Changes to a nanobody against a pentapeptide repeat protein

The target is a pentapeptide repeat-containing protein from Pseudomonadota: MNQAVVTRADLLESCSDGLRTLVDCVLDEGDFSGLDLTETTFERCSLRRARFDGADLTGARFLRCRGPEASFIQAELAEAAMTGCDFSNGLLRRARLTSARIQGTKLVGADFTDAGLLGTTFQEVLLSFAKLPGMSFRKAKLQRIDFSDADLRKCDFRLTQFEDCSLRGASLDGSRFEQADLRGADLGGIELRDARLFRGAVISRLQAAELLSQLGLEVR

The starting design is a 123-residue nanobody: QVQLVESGGGLAQAGGSLRLSCAASGRNARFFAMAWFRQPPGKEREFVAAGARFGGSTYYADSVKGRFTISRDNAKNTVYLQMNSLKPEDTAVYYCAAQDIPGGLREEEFDYWGQGTQVTVSS

Backbone model:
Amino acid sequence: MNQAVVTRADLLESCSDGLRTLVDCVLDEGDFSGLDLTETTFERCSLRRARFDGADLTGARFLRCRGPEASFIQAELAEAAMTGCDFSNGLLRRARLTSARIQGTKLVGADFTDAGLLGTTFQEVLLSFAKLPGMSFRKAKLQRIDFSDADLRKCDFRLTQFEDCSLRGASLDGSRFEQADLRGADLGGIELRDARLFRGAVISRLQAAELLSQLGLEVR
Amino acid sequence: QVQLVESGGGLAQAGGSLRLSCAASGRNARFFAMAWFRQPPGKEREFVAAGARFGGSTYYADSVKGRFTISRDNAKNTVYLQMNSLKPEDTAVYYCAAQDIPGGLREEEFDYWGQGTQVTVSS
């Protein structure tokens, strides 16, 4: 489909005919829940408040889409791609993003509560204010990720490498950083409550000074 | 609704300093990546500097490295370009640019532009 306003019926018909590419389409506020959207490409589509709840989006590609408040609750997103997208305040509760690739994408305020992120890669992603409690990033290489002010409580960051990331103001209570390389992350405004969760982590001298200052020490 | 307002341009002597400001307004302006571009007389617009977006890395064109410093006041959504050791070849109209969705540093990847402010460096 090209340059169309797309209804649920239109999308269902297109996909059943094997036409799984939408370009410059408007799907705003549409209900696409439960559909088989495997291997479907959405390029430059408008998806504001579109609903994909429980949809099978395995291998789907979202390229340069604008979808603030789009919903993917319980969607299957294994091996899906999001590139150059806006999914601010997106709902991804209980979504399965196994081996998904998220690149150059705005997910400010997105809710990933109980989502599955096994093997999910993030590169150049805005996750400020996102809800990511209990997520595992163990051994991940996180490149250009903004987690500022995100809910990252009880996350697993063991053995994680950070490059050009921000954890500024993030909620990290209960999160594990054992053996993480934190030198590539802005740690301003975080609270250190349990140093044991950082055993073997690597920080710079500048980061150490900042963290100690937040504990009330004067570092000169 | 997004507006970028530059200020601080003017005349400087070679070896001197100027400080440019760009205030961003509009919804979600706090999440923009901010950059400076410039257009020298008779030349195409070129990248100058980009502020940190993800964790503190800033980027500079080779011609300005070590002389120019970009910084940001998040409370005011304002980006600054401190220009030291000015040279006559720094003479240009300087543009503030903003990028909403993460991307590269080519000018076509910036969504919003200011009107520009003239910087003139005399020998």

Numbering runs sequentially along each chain, not by an antibody scheme. All structures and outcomes here come from computation, not from an assay.

In CDR1, R30 rests on target F129, and F31 on target V108, S128 and F129. In CDR2, R53 touches target L126, F54 covers target E124 to L126, R144 and I145, and S57 hydrogen-bonds to target D164. In CDR3, D100 forms salt bridges with target R66 and K106, close to the like-charged D86. I101 lies against target R66 and G84 to D86, and P102 against target G104, T105 and L126. This is the first baseline.

Following binder G104->L, the complex is predicted to be less stable. Neither residue holds a target contact from this CDR3 position. I101 gains target K106, but F54 loses a backbone hydrogen bond to target S166 and S57 lets go of target D164. Replacing a flexible glycine may alter how the loops settle.

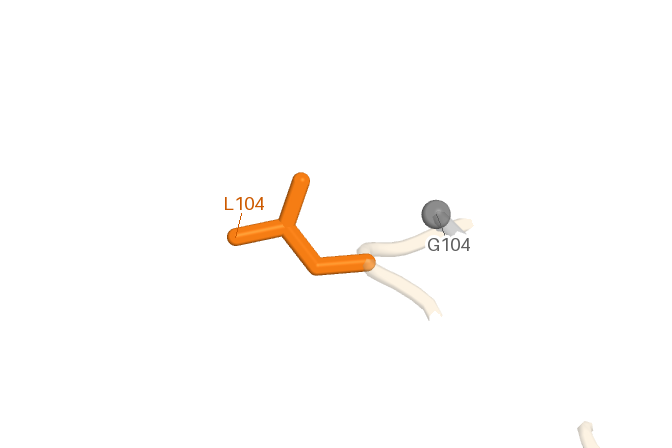
Binder G104->L, old side chain gray and new orange, with no target residue (blue in other close-ups) near enough to draw. The close-ups each come from a single predicted structure, whose polar contacts are dashed; the discussion ignores those that don't recur across predictions.

For F31->V/R53->A/F54->V, the computed call is improved binding. The pose shifts: V31 only grazes target K106 and L126, A53 has no lasting contact, and V54 keeps just target R144. R30 leaves target F129 and S57 leaves target D164. In exchange, N28 and R30 make backbone hydrogen bonds to target K106, and N28 meets target V108. Smaller side chains may let CDR1 seat differently, though no single change can take the credit. This becomes the baseline.

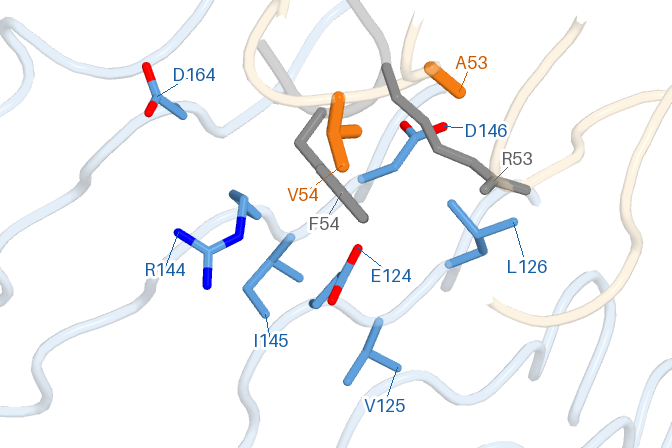
F54->V and R53->A, with target E124, L126, R144 and D146.

The N28->V variant is predicted to bind less avidly than the baseline. Valine keeps the backbone bond to target K106 and the contact with V108, and adds packing against target S88 and K106. In CDR3, however, D100 stops packing against target K106 and E109 loses its salt bridge to target R64. These distant losses may outweigh the local gain, and N28 stays.

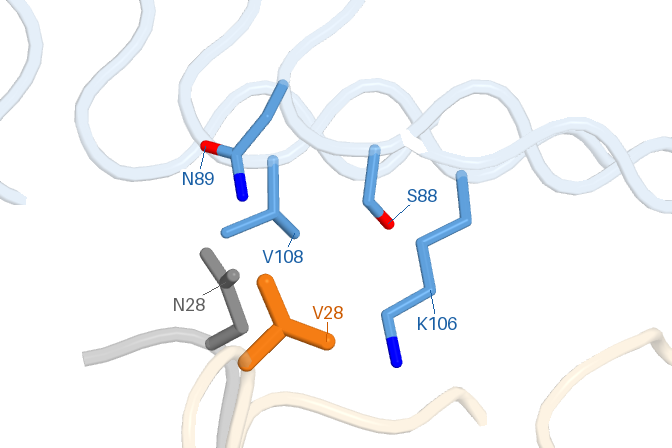
N28->V, with target S88, N89, K106 and V108.

For R27->E/V31->D/F32->R, the predicted outcome is a large loss of affinity. No reliable pose emerges, so only the old contacts offer clues. R27 and V31 have little or no contact in the baseline, whereas F32 lies across target G104, T105, K106, E124 and L126. Arginine would put a charge beside target K106 in place of a flat ring, a plausible cost.

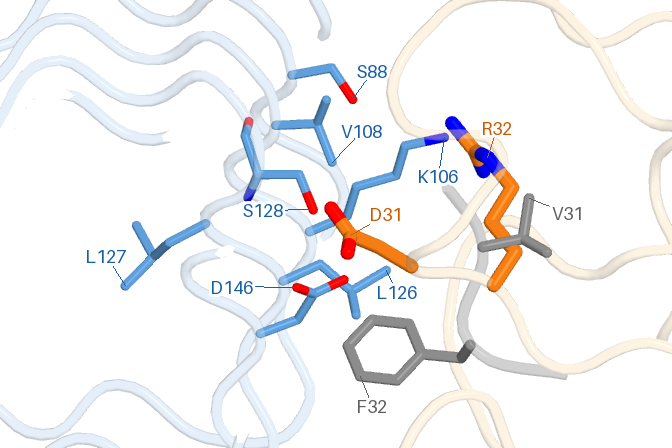
F32->R and V31->D laid onto the baseline pose, with target K106, V108, L126 and S128.

Mutant N28->L/R30->K/D100->P has sharply diminished predicted binding and cannot be placed with confidence. Baseline R30 forms salt bridges with target D146 and D149 and a hydrogen bond with S148, while D100 pairs with target R66 and K106. Lysine offers fewer hydrogen-bonding options than arginine, and proline removes a charge and constrains the backbone. Any of the three changes could contribute.

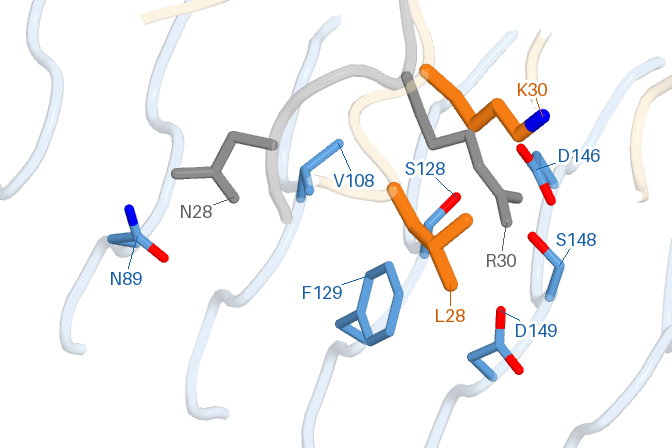
R30->K and N28->L laid onto the baseline pose, with target V108, S128, D146 and D149.

Following V54->Y/P102->D/E109->D, the modelled complex is far less stable, and its geometry is uncertain. In the baseline, V54 touches target R144, P102 sits on target G104 with a backbone bond to target R64, and E109 pairs with that same arginine. Losing proline may loosen CDR3, and the shorter D109 may not reach its partner. The effect of tyrosine cannot be separated out.

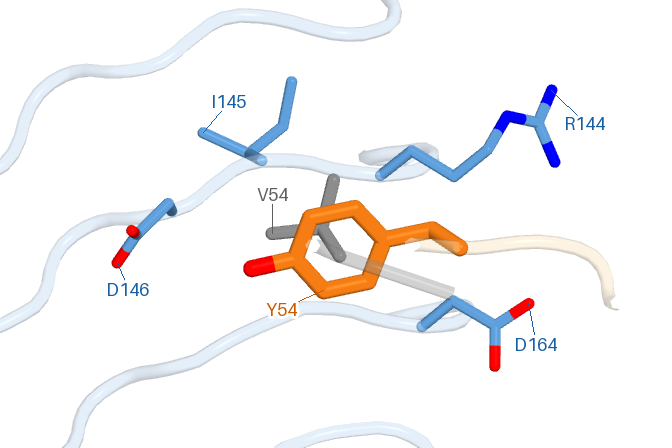
V54->Y, with target R144, I145, D146 and D164.

For R27->L/V31->A/I101->L, the computed call is greatly weakened binding, without a dependable pose. Of the replaced residues only I101 is well engaged, against target R66, G84, C85 and D86. Leucine is equally hydrophobic but branches farther out, so shape may matter here, though the CDR1 changes could also be responsible.

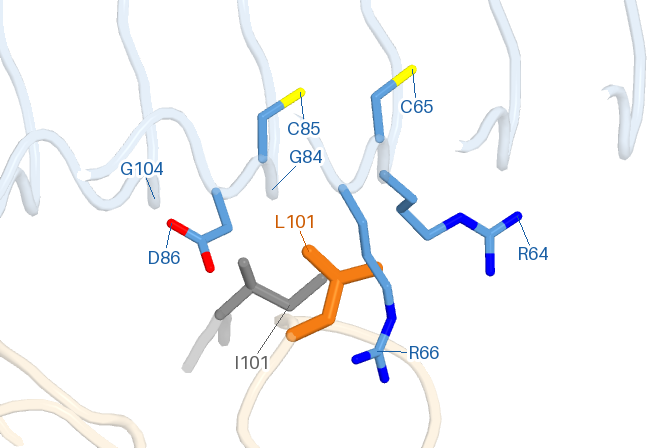
I101->L, with target R66, G84, C85 and D86.

The F32->Y/D100->L/P102->L variant is expected to bind much less avidly than the baseline. Its placement is unresolved. Tyrosine adds a hydroxyl to the ring lying on target G104 to K106, L100 cannot form the salt bridges to target R66 and K106, and L102 gives up proline's rigidity. Several anchors are probably disturbed together.

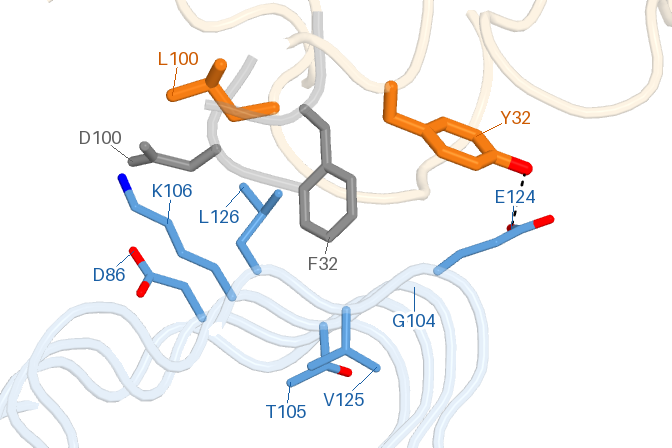
F32->Y and D100->L, with target D86, K106, E124 and L126.

For R27->Q/G55->P/D100->E, the prediction is a steep drop in affinity, with no trustworthy structure. Baseline G55 only brushes target R144 and D164, but proline may forbid the backbone shape CDR2 needs. E100 keeps its charge, yet the extra length may fit poorly among target R66, K106 and the acidic D86.

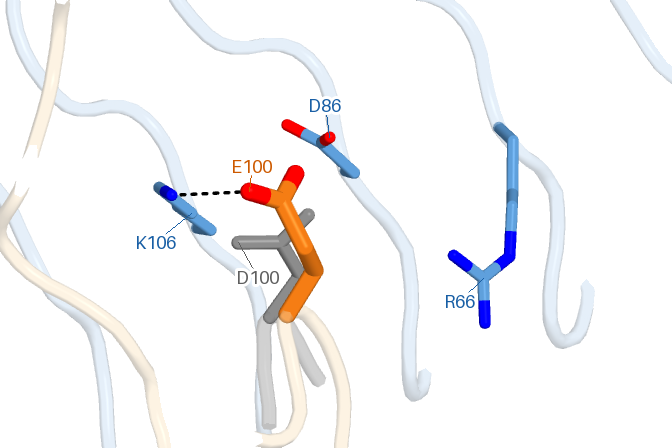
D100->E, with target R66, D86 and K106.

Mutant V31->L/F32->Y shows heavily diminished binding in the prediction, and no settled pose. Leucine adds bulk where valine skims target K106 and L126, and the tyrosine hydroxyl may be hard to accommodate where F32 packs. Both designs with Y32 fare badly, but neither tests it alone.

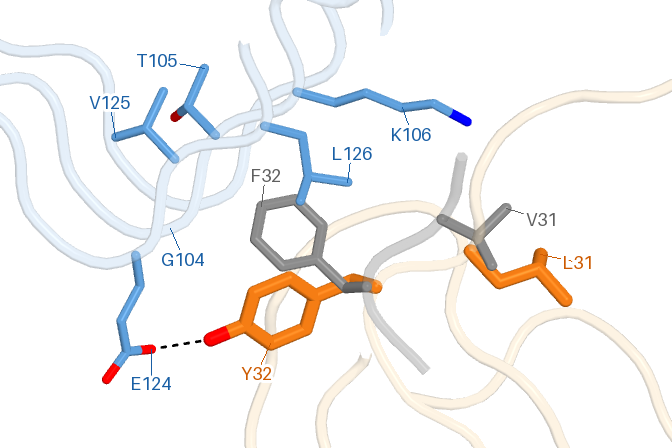
F32->Y and V31->L, with target G104, K106, E124 and L126.

Following F32->M/E109->Q, the complex is computed to be far less stable, and the new contacts cannot be read reliably. Methionine stays hydrophobic but lacks the ring that spans target G104 to K106, E124 and L126. Glutamine removes the charge that pairs with target R64. Either loss could account for the result.

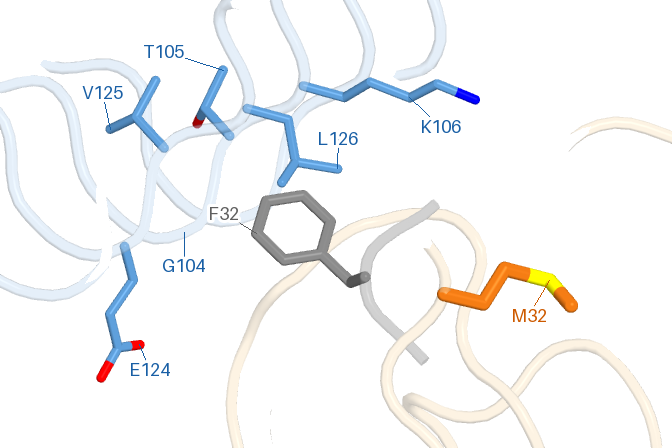
F32->M, with target G104 to K106 and E124 to L126.

For V54->F, the computed call is improved binding. Where valine reaches only target R144, the restored ring covers target E124, L126, R144, I145, D146 and D164, and G55 gains a backbone hydrogen bond to D164. This broader cover appears to outweigh losing N28's contact with target V108 and D100's salt bridge to target R66. The earlier triple change thus seems to have gained despite V54. The baseline now carries V31, A53 and F54.

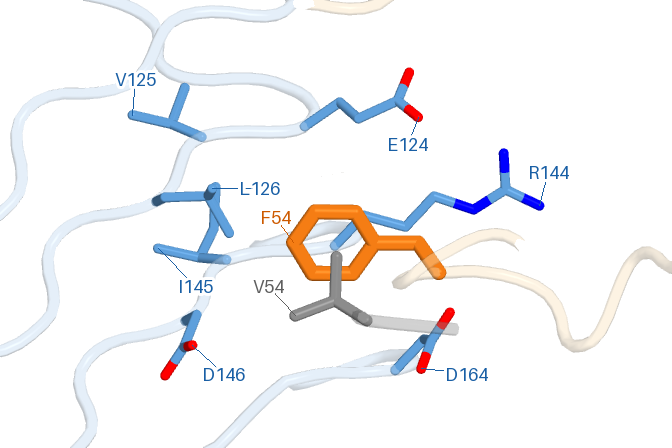
V54->F, with target E124, L126, R144, I145, D146 and D164.

The F32->N variant is expected to bind far less avidly than this baseline, and it finds no convincing pose. Here position 32 is tested alone. A small polar amide presumably cannot replace the ring's packing across target G104 to K106, E124 and L126, which fits the poor showing of the designs with R32, Y32 or M32.

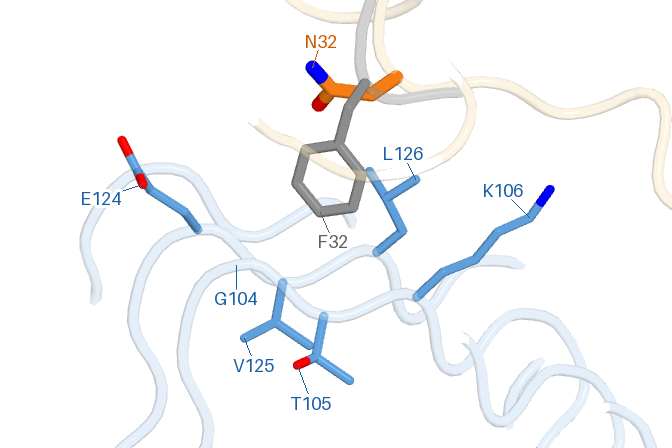
F32->N, with target G104, T105, K106, E124 and L126.

For R30->H, the predicted outcome is essentially no change in affinity. Arginine's salt bridges to target D146 and D149 go, as do its hydrogen bonds to target S148 and K106. Histidine stays against target S128 and hydrogen-bonds to S128 and D146, which seems to compensate. The baseline keeps R30.

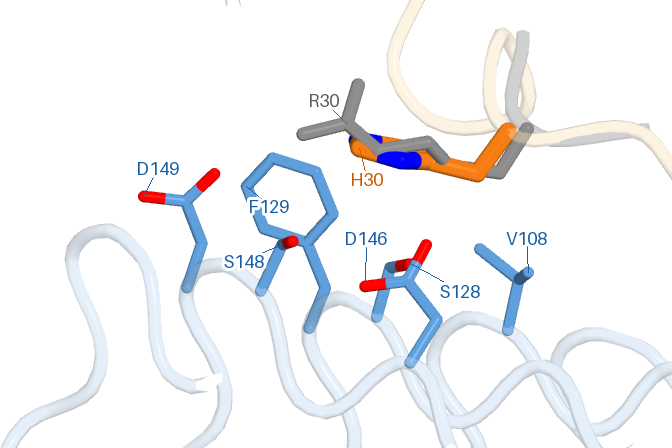
R30->H, with target S128, D146, S148 and D149.

Mutant R27->Q/R30->L/F54->Y has strongly diminished modelled binding. Position 27 remains peripheral. L30 keeps the backbone bond to target K106 but, unlike arginine or histidine, offers target D146 no polar partner. Y54 holds target L126, R144 and D146 while losing E124, I145 and D164. G55's bond to target D164 and some CDR3 packing also go. New contacts from N28 to target S88 and P102 to target E124 apparently fall short of compensating.

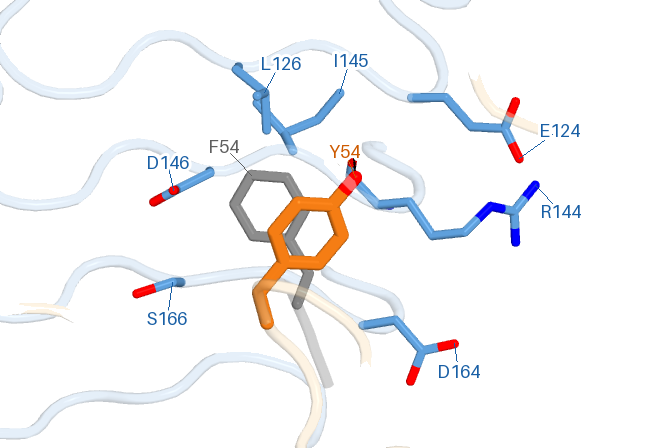
F54->Y, the old binder laid onto the new pose, with target E124, L126, R144, D146 and D164.

Following R30->H/A53->R, the complex is predicted to be more stable. H30 hydrogen-bonds to target S128 and D146, this time keeping the backbone bond to target K106. Where alanine has no steady contact, R53 lies against target D146 and forms a salt bridge. Since H30 alone is predicted to be neutral, the gain points to R53 in this setting, perhaps because it takes over the charge pairing that R30 vacates. Both changes are kept.

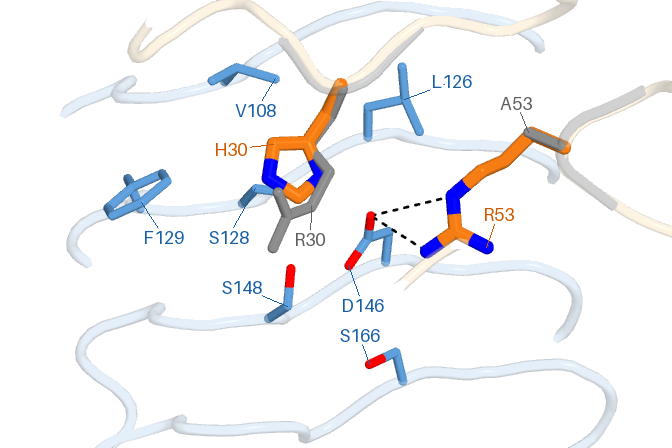
R30->H and A53->R, with target L126, S128, D146 and S148.

This last design is the best overall: QVQLVESGGGLAQAGGSLRLSCAASGRNAHVFAMAWFRQPPGKEREFVAAGARFGGSTYYADSVKGRFTISRDNAKNTVYLQMNSLKPEDTAVYYCAAQDIPGGLREEEFDYWGQGTQVTVSS

It is predicted to bind far better than the start, with a confidently modelled interface. With R53 and F54 restored, it differs from the start only by R30->H/F31->V.

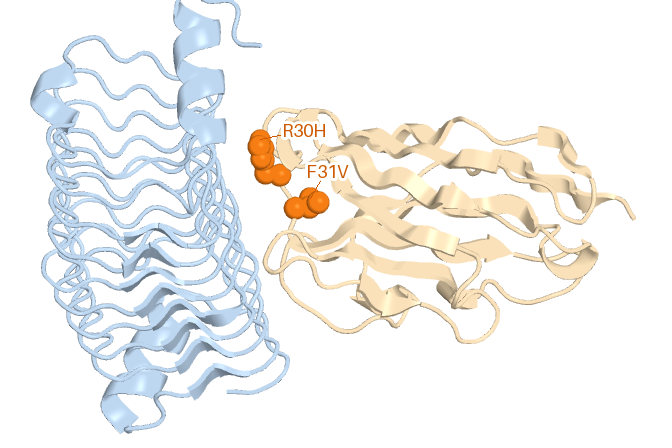
The final complex, target pale blue and binder pale orange, with H30 and V31 as orange spheres.

The predictions favor two binder phenylalanines around target E124 and L126: F32, reaching toward target G104 to K106, and F54, reaching toward target R144 to D146. Single changes support both. They also favor a hydrogen-bonding side chain at binder position 30 and a positive charge for target D146, best supplied by H30 with R53. Valine at 31 accompanies the better pose, though it is never tested alone, and backbone bonds from N28 and H30 to target K106 and from G55 to target D164 tie down the loops.

In CDR3, the favored arrangement keeps acidic D100, E109 and D111 opposite target K106, R64 and R66 respectively, with nonpolar I101 on target G84 to D86 and P102 on target G104. That advice rests on contacts and combined changes. The predictions argue against replacing F32, shrinking F54, or introducing V28 or L104 into the binder, and more tentatively against tyrosine at 32 or 54 and a purely hydrophobic residue at 30.